# Substitutions in an antibody Fv against a Streptomyces MarR family regulator

An arginine on one helix of the target, a MarR family transcriptional regulator from Streptomyces, met both the backbone and an acidic side chain of the starting antibody's CDR-H3. All structures and outcomes here were computed, and none came from an assay.

Target: MDLAALAMDLDFAMRLLRGRIRAESGVDAEGLSRPQLTALYRVVREGPITTSELAALEYMRPQSMAQTLAGLEKAGLVQRSPDPTDGRRILLSGTEPGSELVTDLLGLHARWLSAAIAEELAPEEQEELAAAVKLIGRLVDSTVGPVVSTRRRGAHGGAR

Starting Fv: VH: EVQLVESGGGLVQPGGSLRLSCAASGFTKRNSTSHWVRQAPGKGLEWVAYIRLFTRRTDYADSVKGRFTISADTSKNTAYLQMNSLRAEDTAVYYCSRKEFGFFVLGDEQYWGQGTLVTVSS VL: DIQMTQSPSSLSASVGDRVTITCRASQAILIQLAWYQQKPGKAPKLLIYAASTLQSGVPSRFSGSGSGTDFTLTISSLQPEDFATYYCQSYYGSHTFGQGTKVEIK

Computed backbone of the complex, before any changes:
Amino acid sequence: MDLAALAMDLDFAMRLLRGRIRAESGVDAEGLSRPQLTALYRVVREGPITTSELAALEYMRPQSMAQTLAGLEKAGLVQRSPDPTDGRRILLSGTEPGSELVTDLLGLHARWLSAAIAEELAPEEQEELAAAVKLIGRLVDSTVGPVVSTRRRGAHGGAR
Amino acid sequence: EVQLVESGGGLVQPGGSLRLSCAASGFTKRNSTSHWVRQAPGKGLEWVAYIRLFTRRTDYADSVKGRFTISADTSKNTAYLQMNSLRAEDTAVYYCSRKEFGFFVLGDEQYWGQGTLVTVSS
Amino acid sequence: DIQMTQSPSSLSASVGDRVTITCRASQAILIQLAWYQQKPGKAPKLLIYAASTLQSGVPSRFSGSGSGTDFTLTISSLQPEDFATYYCQSYYGSHTFGQGTKVEIK
Repeated sequence: MDLAALAMDLDFAMRLLRGRIRAESGVDAEGLSRPQLTALYRVVREGPITTSELAALEYMRPQSMAQTLAGLEKAGLVQRSPDPTDGRRILLSGTEPGSELVTDLLGLHARWLSAAIAEELAPEEQEELAAAVKLIGRLVDSTVGPVVSTRRRGAHGGAR
Repeated sequence: EVQLVESGGGLVQPGGSLRLSCAASGFTKRNSTSHWVRQAPGKGLEWVAYIRLFTRRTDYADSVKGRFTISADTSKNTAYLQMNSLRAEDTAVYYCSRKEFGFFVLGDEQYWGQGTLVTVSS
Repeated sequence: DIQMTQSPSSLSASVGDRVTITCRASQAILIQLAWYQQKPGKAPKLLIYAASTLQSGVPSRFSGSGSGTDFTLTISSLQPEDFATYYCQSYYGSHTFGQGTKVEIK
């Protein structure tokens, strides 16, 4: 198995699939940016949660995540509150409108892909795909550090 | 499937200490929280502490602040509860629990251990 | 400190009955509320989180509603396996369980 070729194939496949899903999305899916949709979903499901936790989980810079969350807060979809154990820390939680919106938008974003899965994959192949999604999750959680330059290995992992 | 196993319970005198462990088996997610929840004999559930494993952010019930410390060793997939200055009212079955967050819906899970009994009496 | 008050503390019901349990928080907790089921000698089981979101594997006869301070768990048609004690839990800031509601066979 040529792992470099597999890695390239996986990367291209994911980019093309995302592009196709976006091409099939409705206008209402364009109402929130992709970072906003992902952040909203995490806040609603995983809150209370901090901006820095969200940024790290989405592999975004904290300032970029803060901008994303400001838009959601202005729209009334998330709410800030002080952390009761550390008053300097701000926690984010979903609002009722935010919870309702993310449920609606999941349906729109998944509409085409769900149909394609049902049409193109047998039940056994659908189980293989679910297993592959779990493997991708393990790659996302990997502690393998950057593979770059001559800098000393082990100074930092890939998940800051 | 993830399974949680508590250990470290037992009989201890007031003012004593115990350390509980909650070992997880199987692959677990980085984005998860570990909790300790206790139940005194014949009583309801009382949350004790949590740790968000990714960032080590913790919180404690008022009844245990300053006496109990939750921690985790992610390399061993194990959470710990260090219990100091134990009192009779700390007598309970201690459950560990882990909540895991998937991407959207696939992989959202909550797991519970079997419980370990801590008895604080002279 | 958030206090969670469940009502009733116990109830008797028959298989097929619609059962409603309420939970009141001492302050607004938005939608950060969970419902748990516990049977004797067993660990608790999560039913609902975020006030109304059903946990994977939980039967659709369970539903949750509410926001702010008032929350409701409903079992639309009680089954034999549903006789248990039910707890609400706030996770807004500190985590606090209600005192529990025991659902018994009539």

HC and LC mark the antibody's heavy and light chains, each numbered sequentially. That arginine was target Arg45. Each variant was compared with the parent, the best design up to that point.

## HC Phe104Leu, LC Leu30Ile

This pair left the score essentially level, and the parent stayed. In CDR-H3, HC Leu104 still packed against target Tyr41 and Leu106, but lacked the phenylalanine's backbone hydrogen bonds to Tyr41 and Arg45. In CDR-L1, LC Ile30 only grazed target Gln79, where leucine had packed. An aromatic ring at HC 104 appeared dispensable.

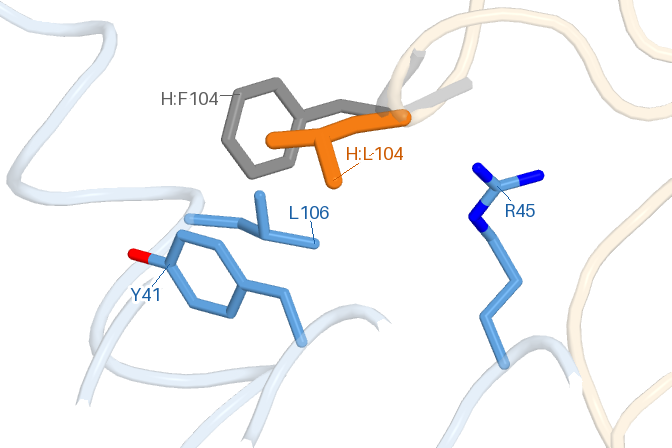
HC Phe104Leu near target Tyr41, Arg45 and Leu106, with the old side chain gray, the new one orange and the target blue. Throughout, dashed lines are the polar contacts of just the one model drawn; the text counts only contacts that most of the models share.

## HC Phe104Ile, LC Leu30Glu/Tyr91Asn

The modelled interface neither improved nor deteriorated appreciably. HC Ile104 kept the packing and the backbone bond to target Tyr41. LC Glu30 lay against target Gln79 and Thr95 and bonded to the Glu96 backbone. In CDR-L3, LC Asn91 traded packing on target Pro48 for a hydrogen bond to the Gly47 backbone. Polar gains may have offset the losses, and nothing was carried forward.

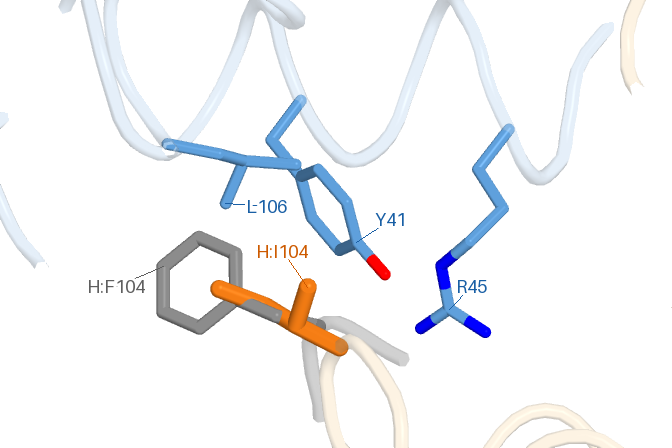
HC Phe104Ile beside target Tyr41, Arg45 and Leu106.

## HC Lys29Arg/Phe104Ser

This variant was predicted to bind more tightly and became the parent. In CDR-H1, HC Lys29 had hardly reached target Asp141, whereas arginine packed against it and formed a salt bridge. HC Ser104 retained only the packing on target Tyr41, and HC Arg57 gained a bond to the target Pro48 backbone. Arginine's longer reach is a plausible explanation, but neither substitution was tested alone.

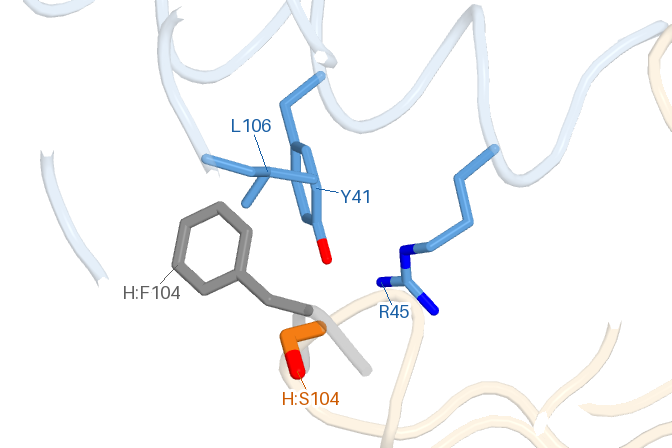
HC Phe104Ser with target Tyr41, Arg45 and Leu106.

## HC Val105Ile, LC Leu30Gln/Gly93Leu

These scored about the same as the parent and were not kept. HC Ile105 held valine's contacts with target Tyr41 but lost its packing on Arg45. LC Gln30 added a hydrogen bond to target Gln79, and LC Leu93 packed on Ser81, where glycine had only brushed Pro84. Meanwhile HC Asp59 left target Thr85, so gains and losses may have cancelled.

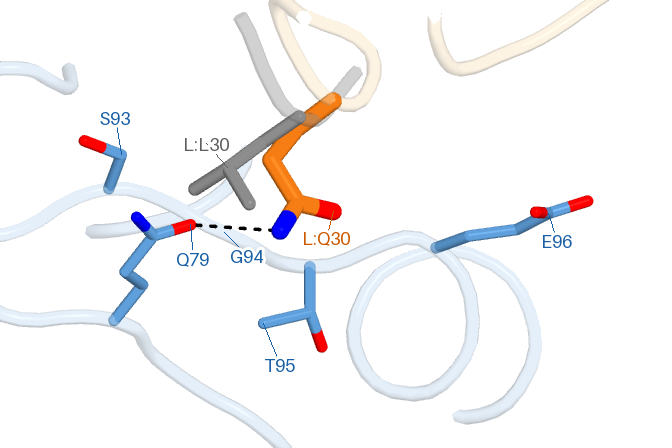
LC Leu30Gln near target Gln79, Ser93 and Glu96.

## HC Asp108Gly, LC Tyr49Phe

The variant was far inferior by the score and was discarded. It could not be placed reliably on the target. In the parent, HC Asp108 formed a salt bridge with target Arg45, which the framework residue LC Tyr49 merely skimmed. Removing the carboxylate seems the likelier cause, although glycine could also loosen the loop and the lost tyrosine hydroxyl may have mattered.

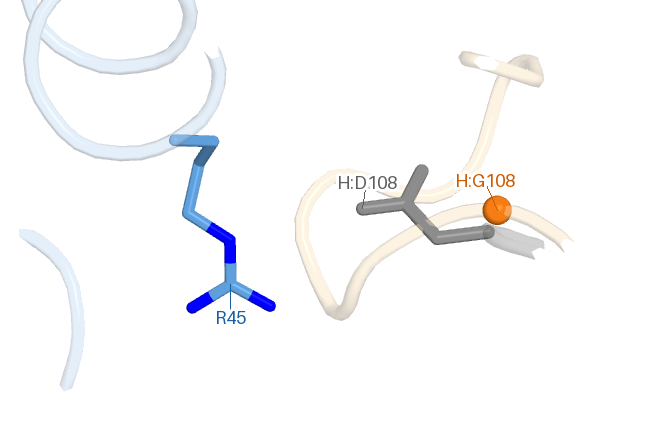
HC Asp108Gly opposite target Arg45.

## HC Phe54Tyr/Arg57Phe, LC Tyr91Leu

The modelled interface deteriorated, so the parent stood. In CDR-H2, HC Phe57 packed on target Glu53 and Arg89 but could reproduce neither arginine's salt bridge to Glu53 nor its bond to Pro48. Relieving the like-charge approach to Arg89 apparently did not compensate. HC Tyr54 kept target Ala56 but lost Leu57, and LC Leu91 came off target Pro48.

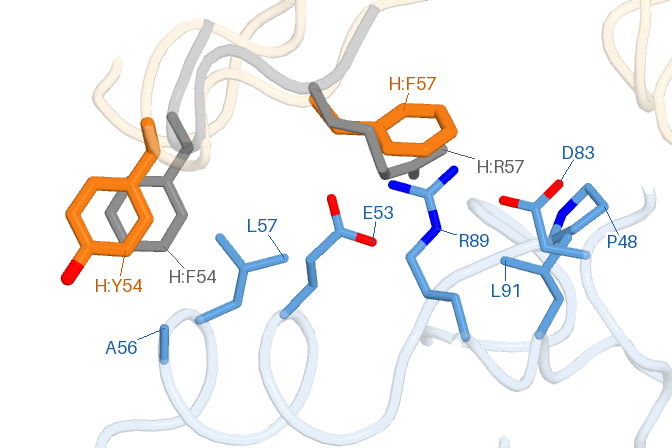
HC Arg57Phe and Phe54Tyr with target Glu53, Ala56, Leu57 and Arg89.

## HC Phe101Leu, LC Tyr92Glu

Predicted binding was much weaker, and both were dropped. No dependable arrangement of the complex emerged. HC Phe101 had packed against target Glu46, while LC Tyr92 had lightly touched Gln79 and Ser81. Either ring might have supported its loop, or the added charge might have been unwelcome.

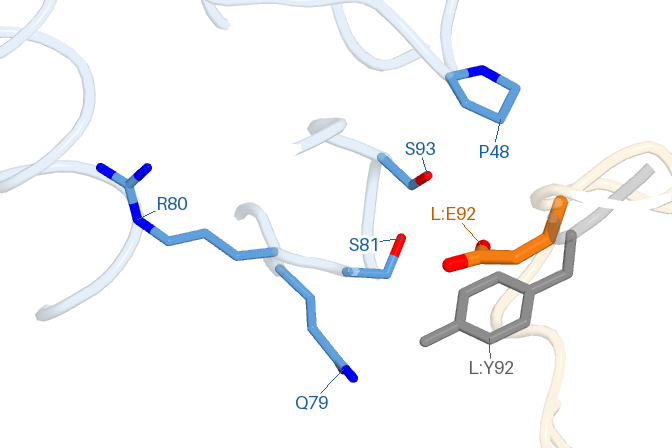
LC Tyr92Glu, laid onto the parent's pose, near target Pro48, Gln79 and Ser81.

## HC Thr58Ile/Val105Ile, LC Gly93Leu

The modelled interface improved greatly, making this the new parent. LC Leu93 now packed on target Ser81, Pro84 and Leu91, a surface well suited to a nonpolar side chain, and neighbouring LC Tyr92 bonded to Ser81. HC Ile105 retained valine's contacts with target Tyr41 and Arg45. HC Ile58 gave up threonine's backbone bond to target Thr85, and HC Arg52 lost its salt bridge to Glu53.

HC Val105Ile and LC Gly93Leu had earlier been neutral alongside LC Leu30Gln. The difference could therefore reflect adding HC Ile58, keeping LC Leu30, or both.

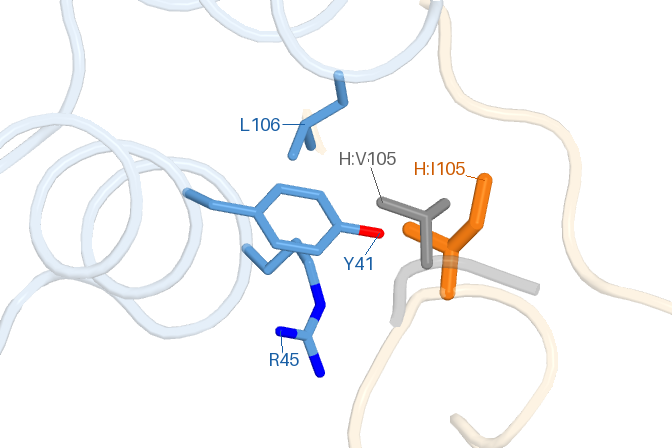
HC Val105Ile against target Tyr41, Arg45 and Leu106.

## HC Glu100Asp, LC Leu30Gln

This pair scored far below the parent and was set aside. LC Gln30 again bonded to target Gln79, and neither acid at HC 100 made a steady target contact. Nearby, however, HC Gly102 lost its backbone bond to target Arg45 and HC Ser104 left Tyr41. The shorter acid may have reshaped CDR-H3, though the glutamine cannot be cleared.

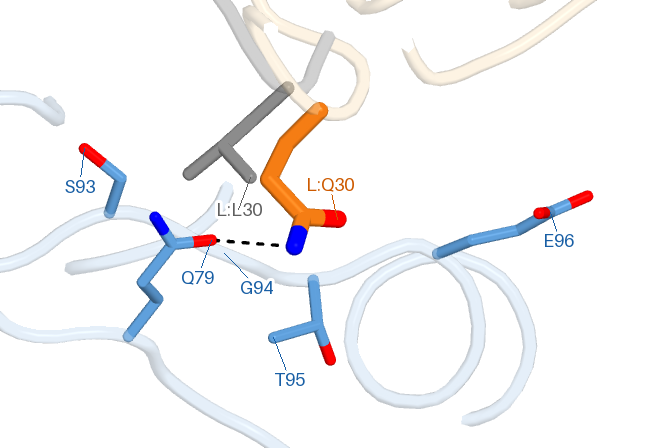
LC Leu30Gln beside target Gln79, Ser93 and Glu96.

## HC Arg30Lys/Asp108Tyr, LC Leu30Phe

The variant was predicted to bind much more weakly, and the parent remained. HC Lys30 preserved the contacts with target Asp141, and LC Phe30 still packed on Gln79. HC Tyr108, however, lost the salt bridge to target Arg45 and found no lasting partner, while the loop's hold on Tyr41 loosened. Both variants lacking HC Asp108 thus fared badly, suggesting that the charge pair mattered.

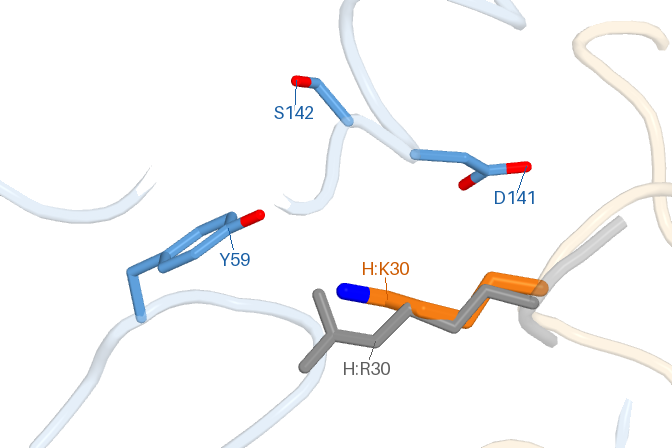
HC Arg30Lys near target Tyr59, Asp141 and Ser142.

## HC Arg29Ser/Phe54Lys/Lys99Arg

This combination was inferior by the score and went no further. HC Ser29 reduced the salt bridge with target Asp141 to a hydrogen bond. HC Lys54 kept target Leu57 but lost Ala56, a nonpolar patch that probably suits phenylalanine better. HC Arg99 just reached target Arg45, a like charge, where lysine had made no steady contact. CDR-H3 also lost contacts with target Tyr41.

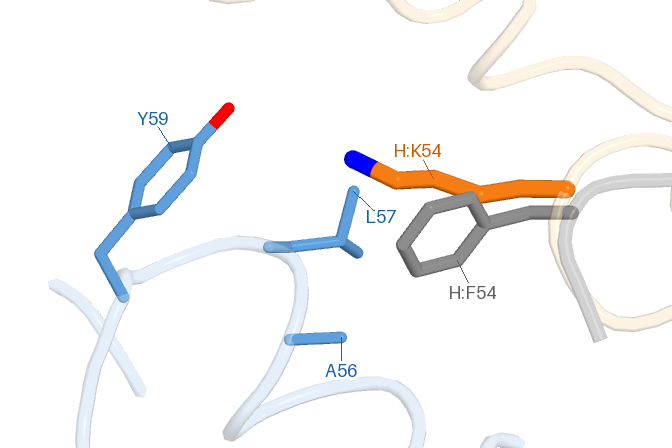
HC Phe54Lys with target Ala56, Leu57 and Tyr59.

## HC Asn31His/Arg57Tyr/Asp59Leu

Predicted binding weakened, and these were not retained. HC His31 kept the contacts with target Glu46 and Leu57, and HC Leu59 still packed on Thr85. HC Tyr57 packed broadly and bonded to target Asp83, but surrendered the Glu53 salt bridge and Pro48 bond. HC Arg52 took over both, yet HC Phe27 left target Arg138 and HC Ser104 left Tyr41. The contacts did not single out a cause.

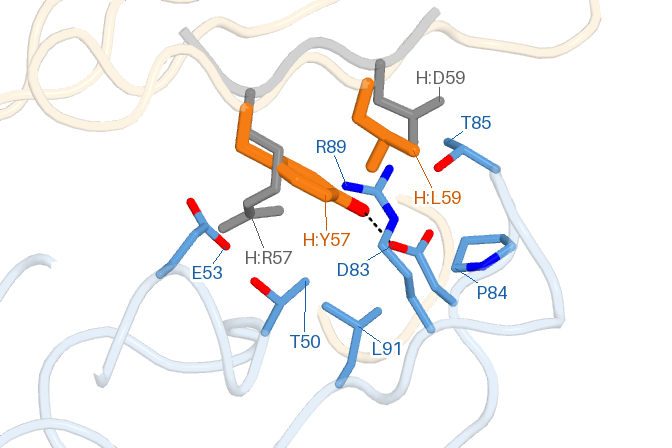
HC Arg57Tyr and Asp59Leu near target Glu53, Asp83, Thr85 and Arg89.

## HC Phe27Ile/Arg57Thr/Asp59Ser

The modelled interface deteriorated, leaving the parent in place. HC Ile27 still packed on target Arg138, but HC Ser59 scarcely reached Thr85. HC Thr57 offered only a hydrogen bond to target Glu53, and HC Arg52 switched its salt bridge from Glu46 to Glu53. A long cation at HC 57 may serve this acidic patch best, although it was never replaced alone.

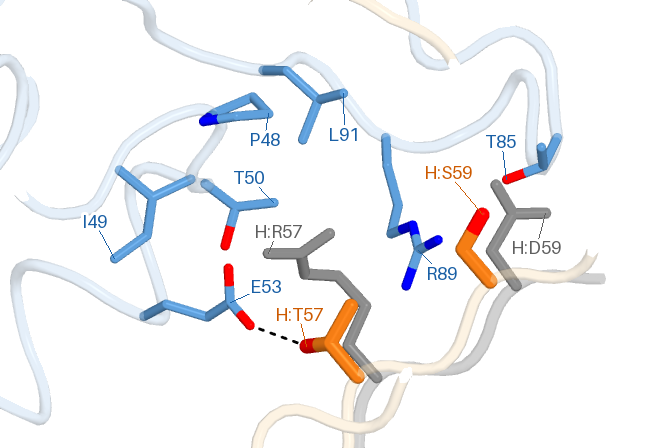
HC Arg57Thr and Asp59Ser with target Pro48, Glu53, Thr85 and Arg89.

## HC Thr55Val/Gln110Phe

The score fell steeply, and neither was kept. HC Val55 packed on target Glu53 as threonine had, but lacked the hydroxyl to hydrogen-bond to it. HC Arg52 also came off target Ile49, and LC Ile31 off Gly94. A methyl group beside a carboxylate is a plausible penalty. Neither residue at HC 110 contacted the target steadily, though an indirect effect remains possible.

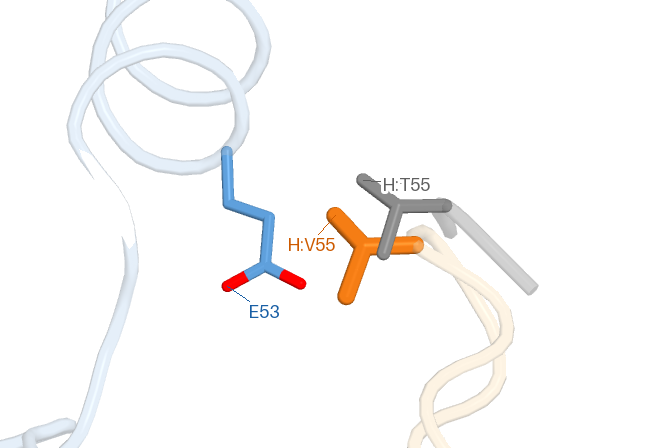
HC Thr55Val against target Glu53.

## What the predictions favor

The best design carried HC Lys29Arg/Thr58Ile/Phe104Ser/Val105Ile and LC Gly93Leu. It was far superior to the start by the score, with moderate confidence in its modelled interface.

Final Fv: VH: EVQLVESGGGLVQPGGSLRLSCAASGFTRRNSTSHWVRQAPGKGLEWVAYIRLFTRRIDYADSVKGRFTISADTSKNTAYLQMNSLRAEDTAVYYCSRKEFGFSILGDEQYWGQGTLVTVSS VL: DIQMTQSPSSLSASVGDRVTITCRASQAILIQLAWYQQKPGKAPKLLIYAASTLQSGVPSRFSGSGSGTDFTLTISSLQPEDFATYYCQSYYLSHTFGQGTKVEIK

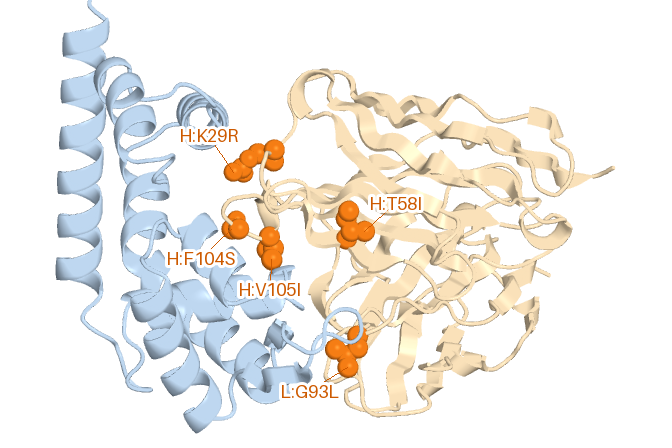
The whole final complex, with the target pale blue, the binder pale orange and side chains that differ from the start as orange spheres.

Every variant combined substitutions, so preferences at single positions are inferences. The predictions favor charge matching: an acid at HC 108 for target Arg45, and arginines at HC 29, 52 and 57 for target Asp141, Glu46 and Glu53. A hydroxyl at HC 55 also suits Glu53.

They favor nonpolar packing around those pairs: HC Phe54 on target Ala56 and Leu57, HC Phe101 on Glu46, HC Phe103 on the helix from Val133 to Val140, HC Ile105 on Tyr41 and Arg45, and LC Leu93 on Ser81, Pro84 and Leu91. HC 104 tolerated both small and bulky side chains.

The changes to avoid are removing the partners of target Arg45 or Glu53, and giving up the rings at HC 101 and LC 92 together. Substituting HC Glu100 or Gln110 also calls for caution, since both changes accompanied large predicted losses despite making no steady contact with the target.